Biochemist: The target is a DUF3303 domain-containing protein from Piscirickettsiaceae: MIYREILPSQADLFQSIMKDNQWEMVSQDGGQSEFIGWAYIMHWRCTVEGEEKAAEVWLHFSENQGVQASHLEMNPQAKPLIDALLSEW

The starting design is a 68-residue minibinder: SRAERAVEQLRQAIRRGFGAVEMVEFYRSQSPEELEAIRQQLEQEARKGPITARFVRFYLSLLDEVQQ

Modelled complex:
């Protein structure tokens, strides 16, 4: 899996980019974790023509006592697509 | 102990929202014994639920990077 940190303030923009580029929101899970804080993970998927495996990315967001963090978790199929979509970040 | 202090520092780093650069610097400041305690704590936390398990993979991936 490949990881890319993003600014927590960019999490909403990332969701919009996924929707605008026809990625499927496969699932969203969230809850309180003593170790992480309040958190959600959104799973996005895109079928890539000619590829055996889909591109998959998980948007992670957490907040603990007002301090926020966010990152992307990607399979190898997703990385070049995400890099292109986020090229001006 | 050094191990207990390292685990407390890990908790504080996560609470402060350390990203990749800050986490790598934190890991590089630790001894091999301290890094083992940190890894054991992350693996223990990962067993507590699916949200924590997936989130913790980020911190484990950075630890793997430092130890290579």
């Amino acid at each position: 899996m490949i990881y890319r940190e993003i600014l927590p303030s960019q999490a909403d923009l990332f969701q919009s980019i996924m929707k605008d580029n026809q990625w499927e929101m496969v699932s969203q899970d969230g809850g309180q974790s003593e170790f992480i804080g309040w958190a959600y993970i959104m799973h996005w998927r895109c079928t890539v023509e000619g590829e055996e495996k889909a591109a998959e990315v998980w948007l992670h967001f957490s907040e603990n006592q007002g301090v926020q963090a966010s990152h992307l978790e990607m399979n190898p199929q997703a990385k070049p697509l995400i890099d292109a979509l986020l090229s001006e970040w | 102990s050094r191990a207990e202090r390292a685990v407390e520092q890990l908790r504080q780093a996560i609470r402060r929202g350390f990203g990749a650069v800050e986490m790598v610097e934190f890991y590089r400041s630790q001894s091999p014994e301290e890094l083992e305690a940190i890894r054991q704590q992350l693996e223990q936390e990962a067993r507590k639920g699916p949200i924590t398990a997936r989130f913790v993979r980020f911190y484990l991936s950075l630890l793997d990077e430092v130890q290579q």

How does it sit?

Structural biologist: Every structure and binding effect here is inferred by computation rather than measured. The binder lays helix 4 across the target's strands, with I51, R54, F55 and F58 facing them, while its helices 1 and 3 gather around F35 in a target loop. Each step makes one or more swaps in the template, meaning the best design so far.

Biochemist: Where does the F58R variant land relative to the starting design?

Structural biologist: Far below it, by prediction. Binder F58 rests against target Y3 and H71. Arginine keeps Y3 and forms a salt bridge with target E5, but loses H71. The charge pair apparently cannot replace the ring's packing.

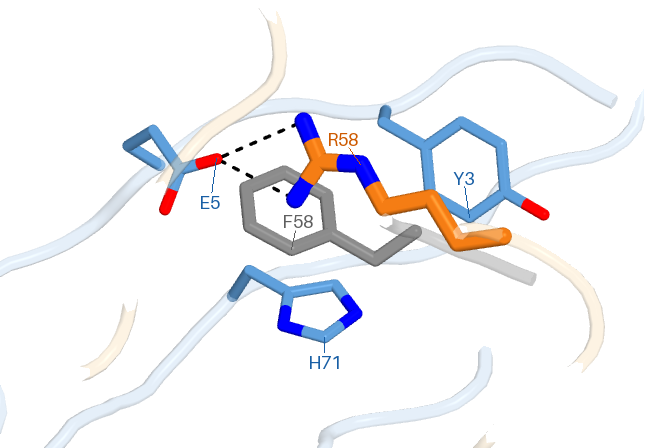
F58R near target Y3, E5 and H71, with the old side chain gray, the new one orange and target residues blue. Here and below, any dashes link polar atoms that lie close in one sampled model; the discussion ignores those that don't recur across predictions.

Biochemist: Does A3L/F55K make the binder stick better?

Structural biologist: No, predicted binding is much worse, with no reliable placement. Binder A3, in helix 1, has no steady contact, whereas F55 nestles among target I36, A39, I41, H60, F61, S62 and H71. Burying a charge there is probably costly, though the swaps aren't separated.

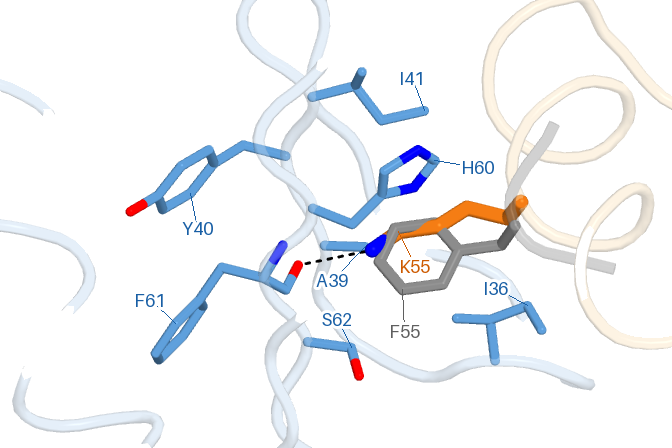
F55K among target I36, A39, Y40, I41, H60, F61 and S62.

Biochemist: Tell me whether P50E affects binding.

Structural biologist: It seems to: predicted binding improves, and this becomes the template. Neither residue at this helix 4 position steadily touches the target, and binder R57 loses its salt bridge to target E73, so the contacts don't explain the gain.

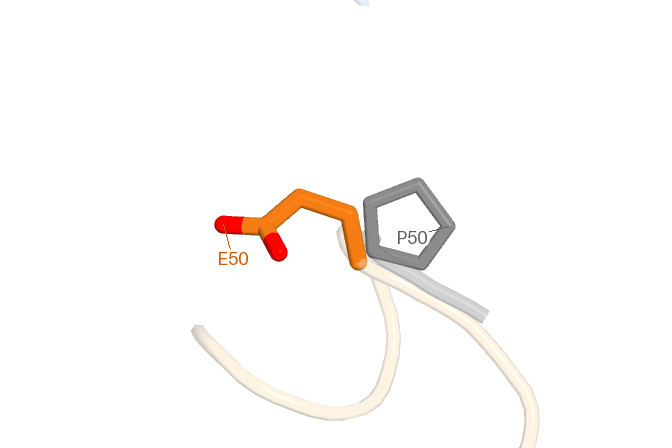
P50E, with no target residue close enough to draw.

Biochemist: Does R57I help or hurt?

Structural biologist: It is predicted to hurt badly. In the template, R57 only grazes target Y3 and E73, and isoleucine just brushes Y3. Elsewhere, binder T52 loses its hydrogen bond to target S33. Helix 4 may shift, but the local contacts hardly account for so large a drop.

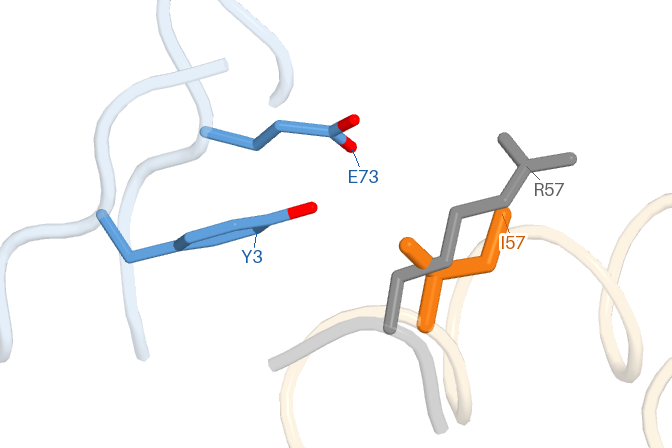
R57I beside target Y3 and E73.

Biochemist: Estimate whether R54T/F58Q improves, impairs or maintains binding.

Structural biologist: It is expected to impair it severely, and the modelled placement is uncertain. Binder R54 lies along target I41, W58 and H60 and pairs with E73, while binder F58 meets target Y3 and H71. Threonine lacks arginine's reach and charge, and glutamine has no ring; either could matter.

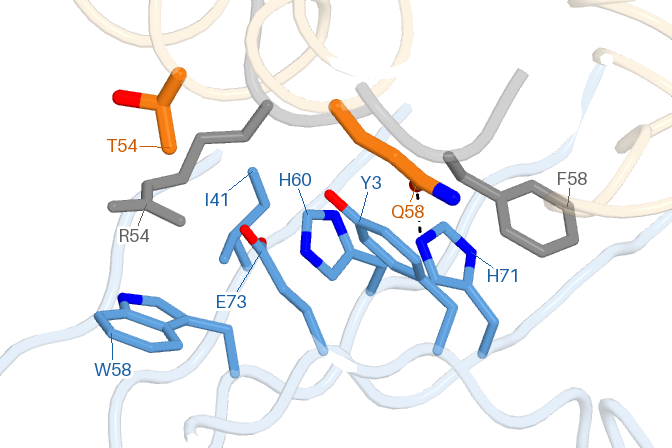
R54T/F58Q with target Y3, I41, W58, H60, H71 and E73.

Biochemist: After R57Y/F58L, does the binder attach better?

Structural biologist: No, it is expected to attach far less well, and no dependable arrangement emerges. Tyrosine replaces an arginine that skims the target, and leucine removes the ring against target Y3 and H71. The blame can't be divided between them.

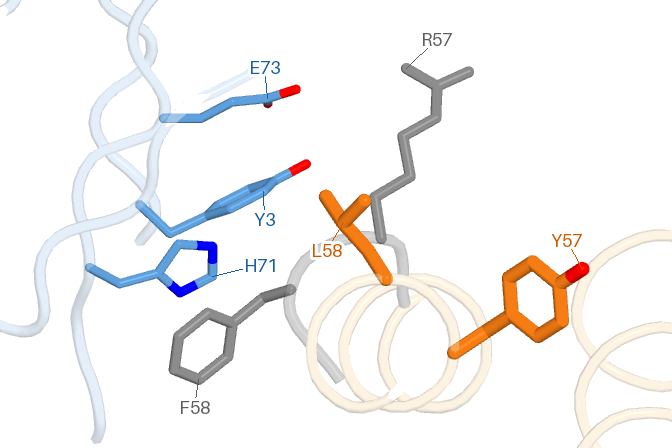
R57Y/F58L laid onto the earlier design's pose, with target Y3, H71 and E73.

Biochemist: Where does R54V land relative to the template?

Structural biologist: Far below it in predicted binding. Valine still touches target I41 but loses W58, H60 and the salt bridge to E73. Binder R57 picks up that bridge without rescuing the design, which suggests that position 54 supplies long-chain packing as well as charge.

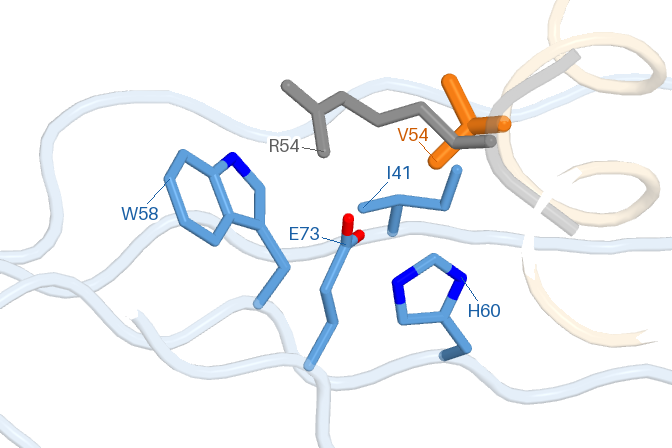
R54V with target I41, W58, H60 and E73.

Biochemist: Does R54K/F55N make it stick better?

Structural biologist: No, computed binding is far worse, and where the binder sits is unclear. Lysine retains the charge that suits target E73 but lacks arginine's flat, branched tip. Asparagine puts a small polar group where F55 covers a largely nonpolar target patch. This pair can't tell us whether lysine alone is tolerated.

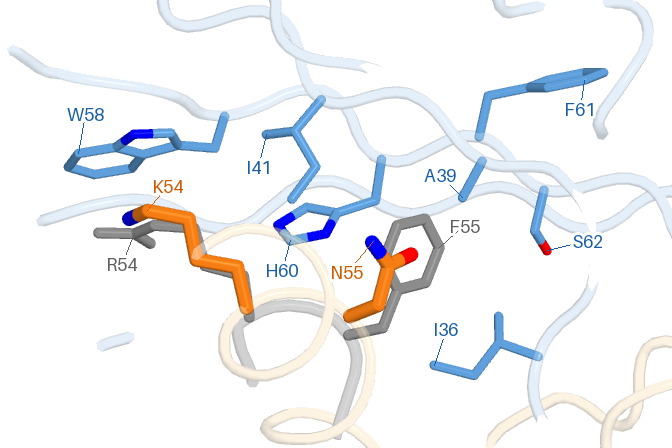
R54K/F55N with target I36, A39, I41, W58, H60, F61 and S62.

Biochemist: Tell me whether F58M affects binding.

Structural biologist: It seems to: modelled binding weakens sharply. Methionine reaches target Y3 and H71 just as phenylalanine does, so the contact partners don't explain it. A rigid, flat ring may fit those aromatic neighbours better than a flexible chain.

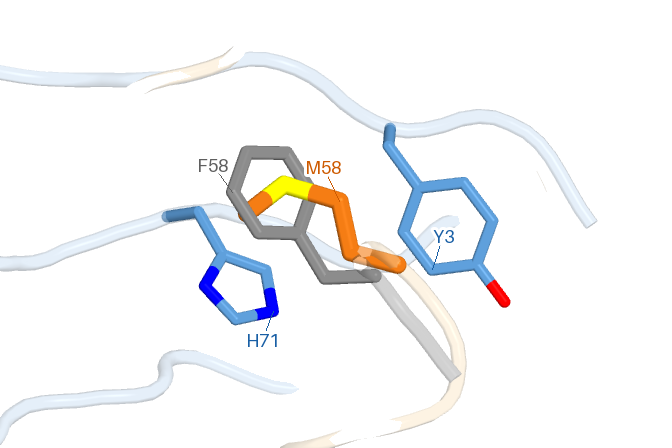
F58M against target Y3 and H71.

Biochemist: Does F58Y help or hurt?

Structural biologist: It helps, by prediction, and joins P50E in the template. Tyrosine preserves the aromatic packing on target Y3 and H71. Its hydroxyl may suit the polar surroundings near target E5, although no new hydrogen bond appears.

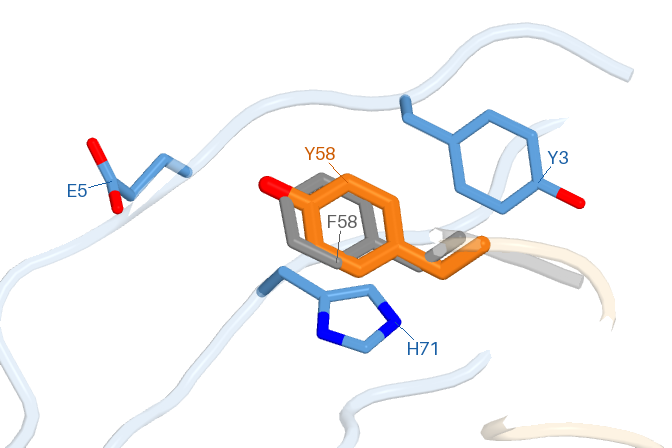
F58Y near target Y3, E5 and H71.

Biochemist: Would you expect R16Q/V56A to improve, impair or maintain binding?

Structural biologist: It is predicted to improve it, and both swaps enter the template. In helix 1, Q16 brushes target V67 as arginine does. In helix 4, alanine gives up valine's contact with target F35. Those contacts don't explain the gain. Alanine generally favors helices more than valine, but neither swap can be credited alone.

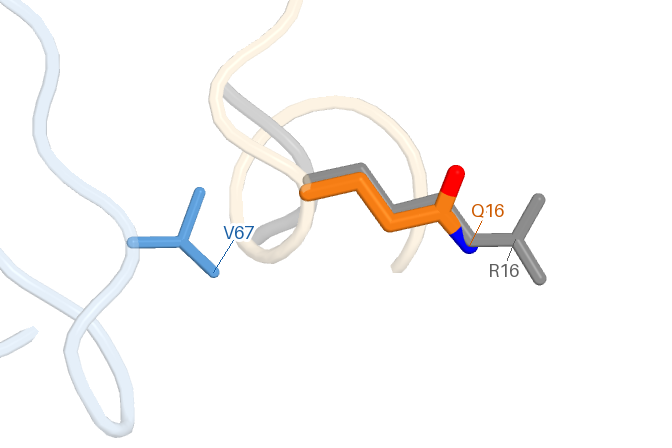
R16Q beside target V67.

Biochemist: After F55Q, does the binder attach better than before?

Structural biologist: No, far less well, as computed. Glutamine retains only target I36 and I41 from phenylalanine's broad footprint, and binder I51 slips off target D29 and G30. This swap isolates position 55 and suggests that the patch needs a large hydrophobic ring, consistent with the pairs containing lysine or asparagine there.

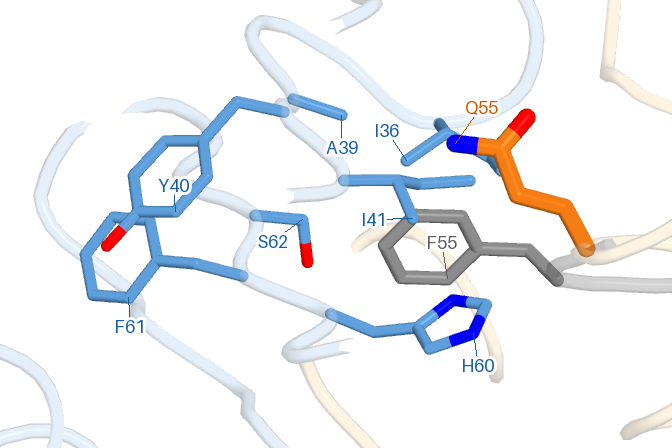
F55Q among target I36, A39, Y40, I41, H60, F61 and S62.

Biochemist: Where does I14T/Y58L land against the template?

Structural biologist: Far below it in predicted binding. Binder I14, in helix 1, touches target F35 and I36; threonine keeps F35 and hydrogen-bonds to its backbone, but loses I36. Binder L58 keeps target Y3 and loses H71. Binder L10 and R11 also leave target F35, so thinner packing at either site could be responsible.

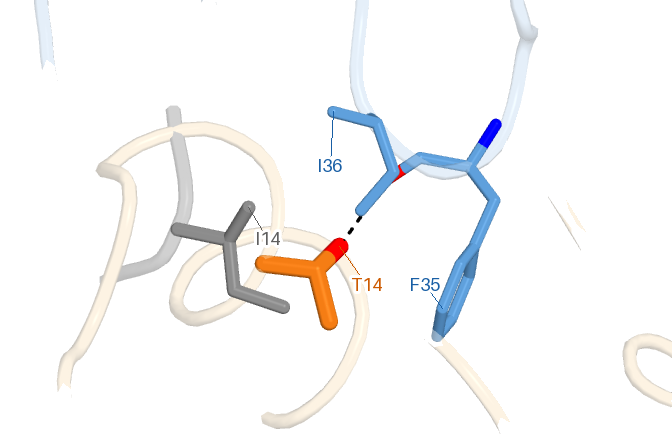
I14T beside target F35 and I36.

Biochemist: Does I51F make the binder hold on better?

Structural biologist: No, computed binding falls steeply. Binder I51 sits against target D29, G30 and I41, and phenylalanine adds A39 and Y40. However, binder T52 loses its hydrogen bond to target S33, and binder F55 loses target F61. The bulkier group may push its neighbours out of place.

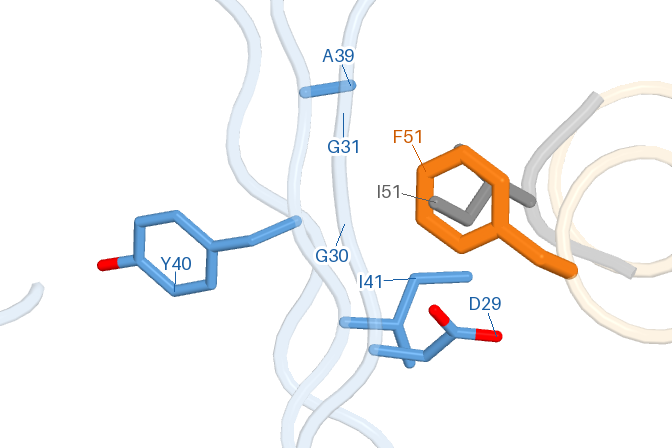
I51F with target D29, G30, G31, A39, Y40 and I41.

Biochemist: Tell me whether R11N/Y58Q changes binding.

Structural biologist: It seems to: predicted binding weakens greatly, and the binder can't be placed with confidence. In the template, R11 in helix 1 leans on target F35, and Y58 lies against target Y3 and H71. Asparagine may be too short for the first role, and glutamine lacks the ring for the second, but their effects aren't separated.

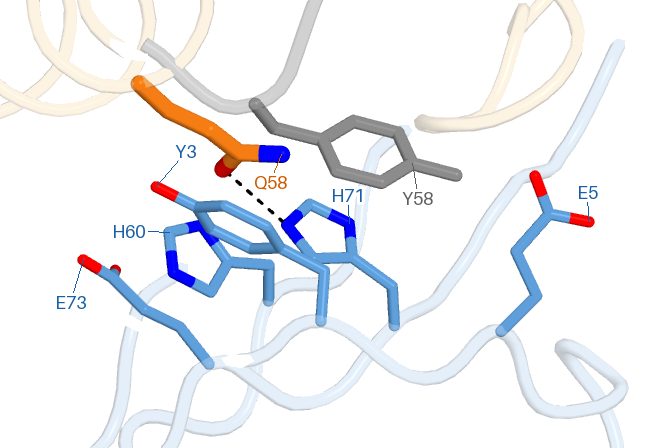
Y58Q near target Y3, E5, H60, H71 and E73.

Biochemist: Does T52H help or hurt?

Structural biologist: It hurts greatly in the predictions. Binder T52, in helix 4, hydrogen-bonds to target S33, which histidine scarcely contacts. Binder I51 also loses target D29. A small hydroxyl-bearing side chain seems to fit this spacing better than a polar ring.

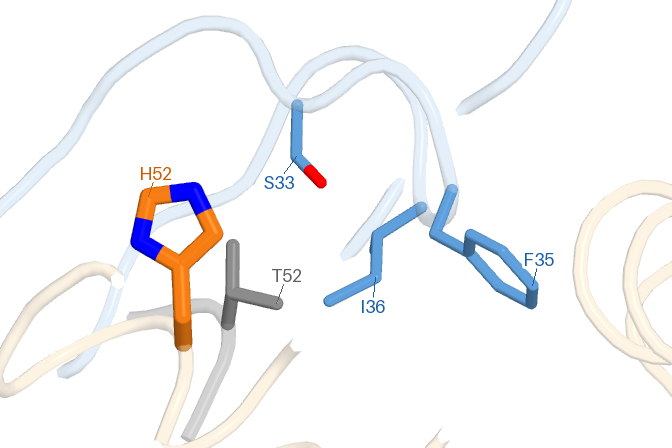
T52H beside target S33, F35 and I36.

Biochemist: Estimate whether Y58K improves, impairs or maintains binding.

Structural biologist: It is expected to impair it. Lysine keeps tyrosine's contacts with target Y3 and H71 and adds a salt bridge to E5, while binder R11 leaves target F35 and binder F55 leaves target F61. As with arginine here, pairing charges appears not to make up for the missing ring.

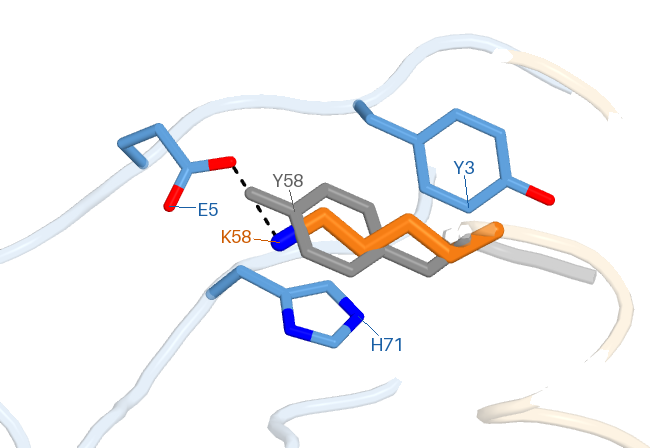
Y58K with target Y3, E5 and H71.

Biochemist: After A20Y, does the binder attach better?

Structural biologist: No, it is predicted to attach about as before, so the template keeps alanine. This helix 2 position hydrogen-bonds to target E5 through its backbone with either residue, and the ring adds no steady contact. That may be why the swap matters so little.

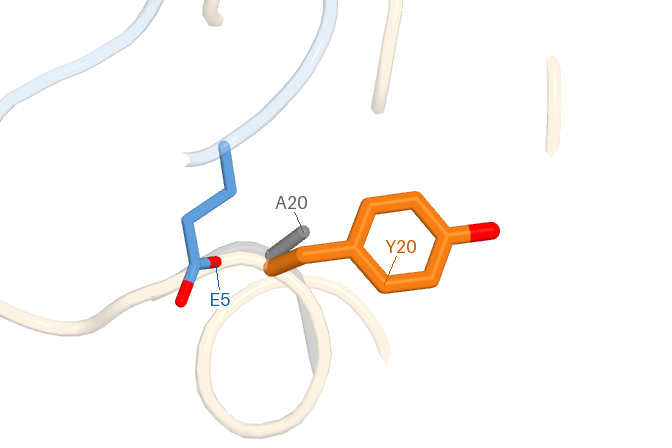
A20Y beside target E5.

Biochemist: Which design comes out best overall?

Structural biologist: The one carrying R16Q/P50E/V56A/F58Y: SRAERAVEQLRQAIRQGFGAVEMVEFYRSQSPEELEAIRQQLEQEARKGEITARFARYYLSLLDEVQQ

It is predicted to bind far better than the starting design, and its interface is modelled with confidence.

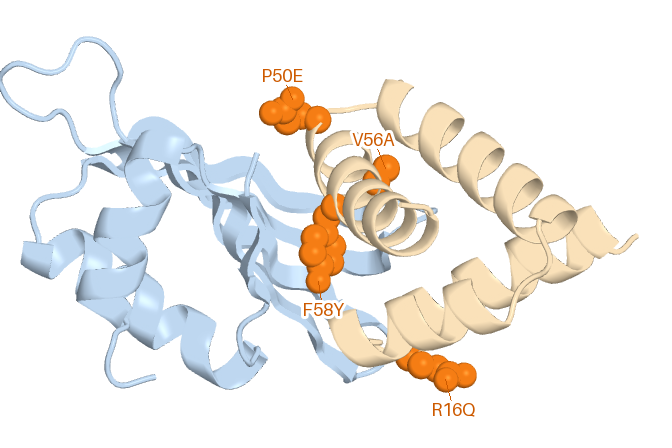
The whole final complex, with the target pale blue, the binder pale orange and the side chains that differ from the start as orange spheres.

Biochemist: So what does this target want from a binder?

Structural biologist: The predictions favor an interface carried by helix 4. At binder position 55 they favor phenylalanine, spread over the target patch around I36, A39 and I41. At 58 they favor an aromatic ring against target Y3 and H71, with tyrosine ahead of phenylalanine. Arginine at 54 supplies both packing along target W58 and H60 and a salt bridge to E73. Isoleucine at 51 fits against target D29, G30 and I41, and threonine at 52 bonds to target S33. Alongside these, binder L10, R11, I14, L42 and E45 surround target F35.

The predictions argue against polar or charged replacements at binder position 55, giving up the ring at 58 even for a salt bridge, shortening 54, crowding 51 or 52 with a ring, and trading arginine for isoleucine at 57. They also favor glutamate at 50, and glutamine at 16 together with alanine at 56, for reasons the contacts don't reveal.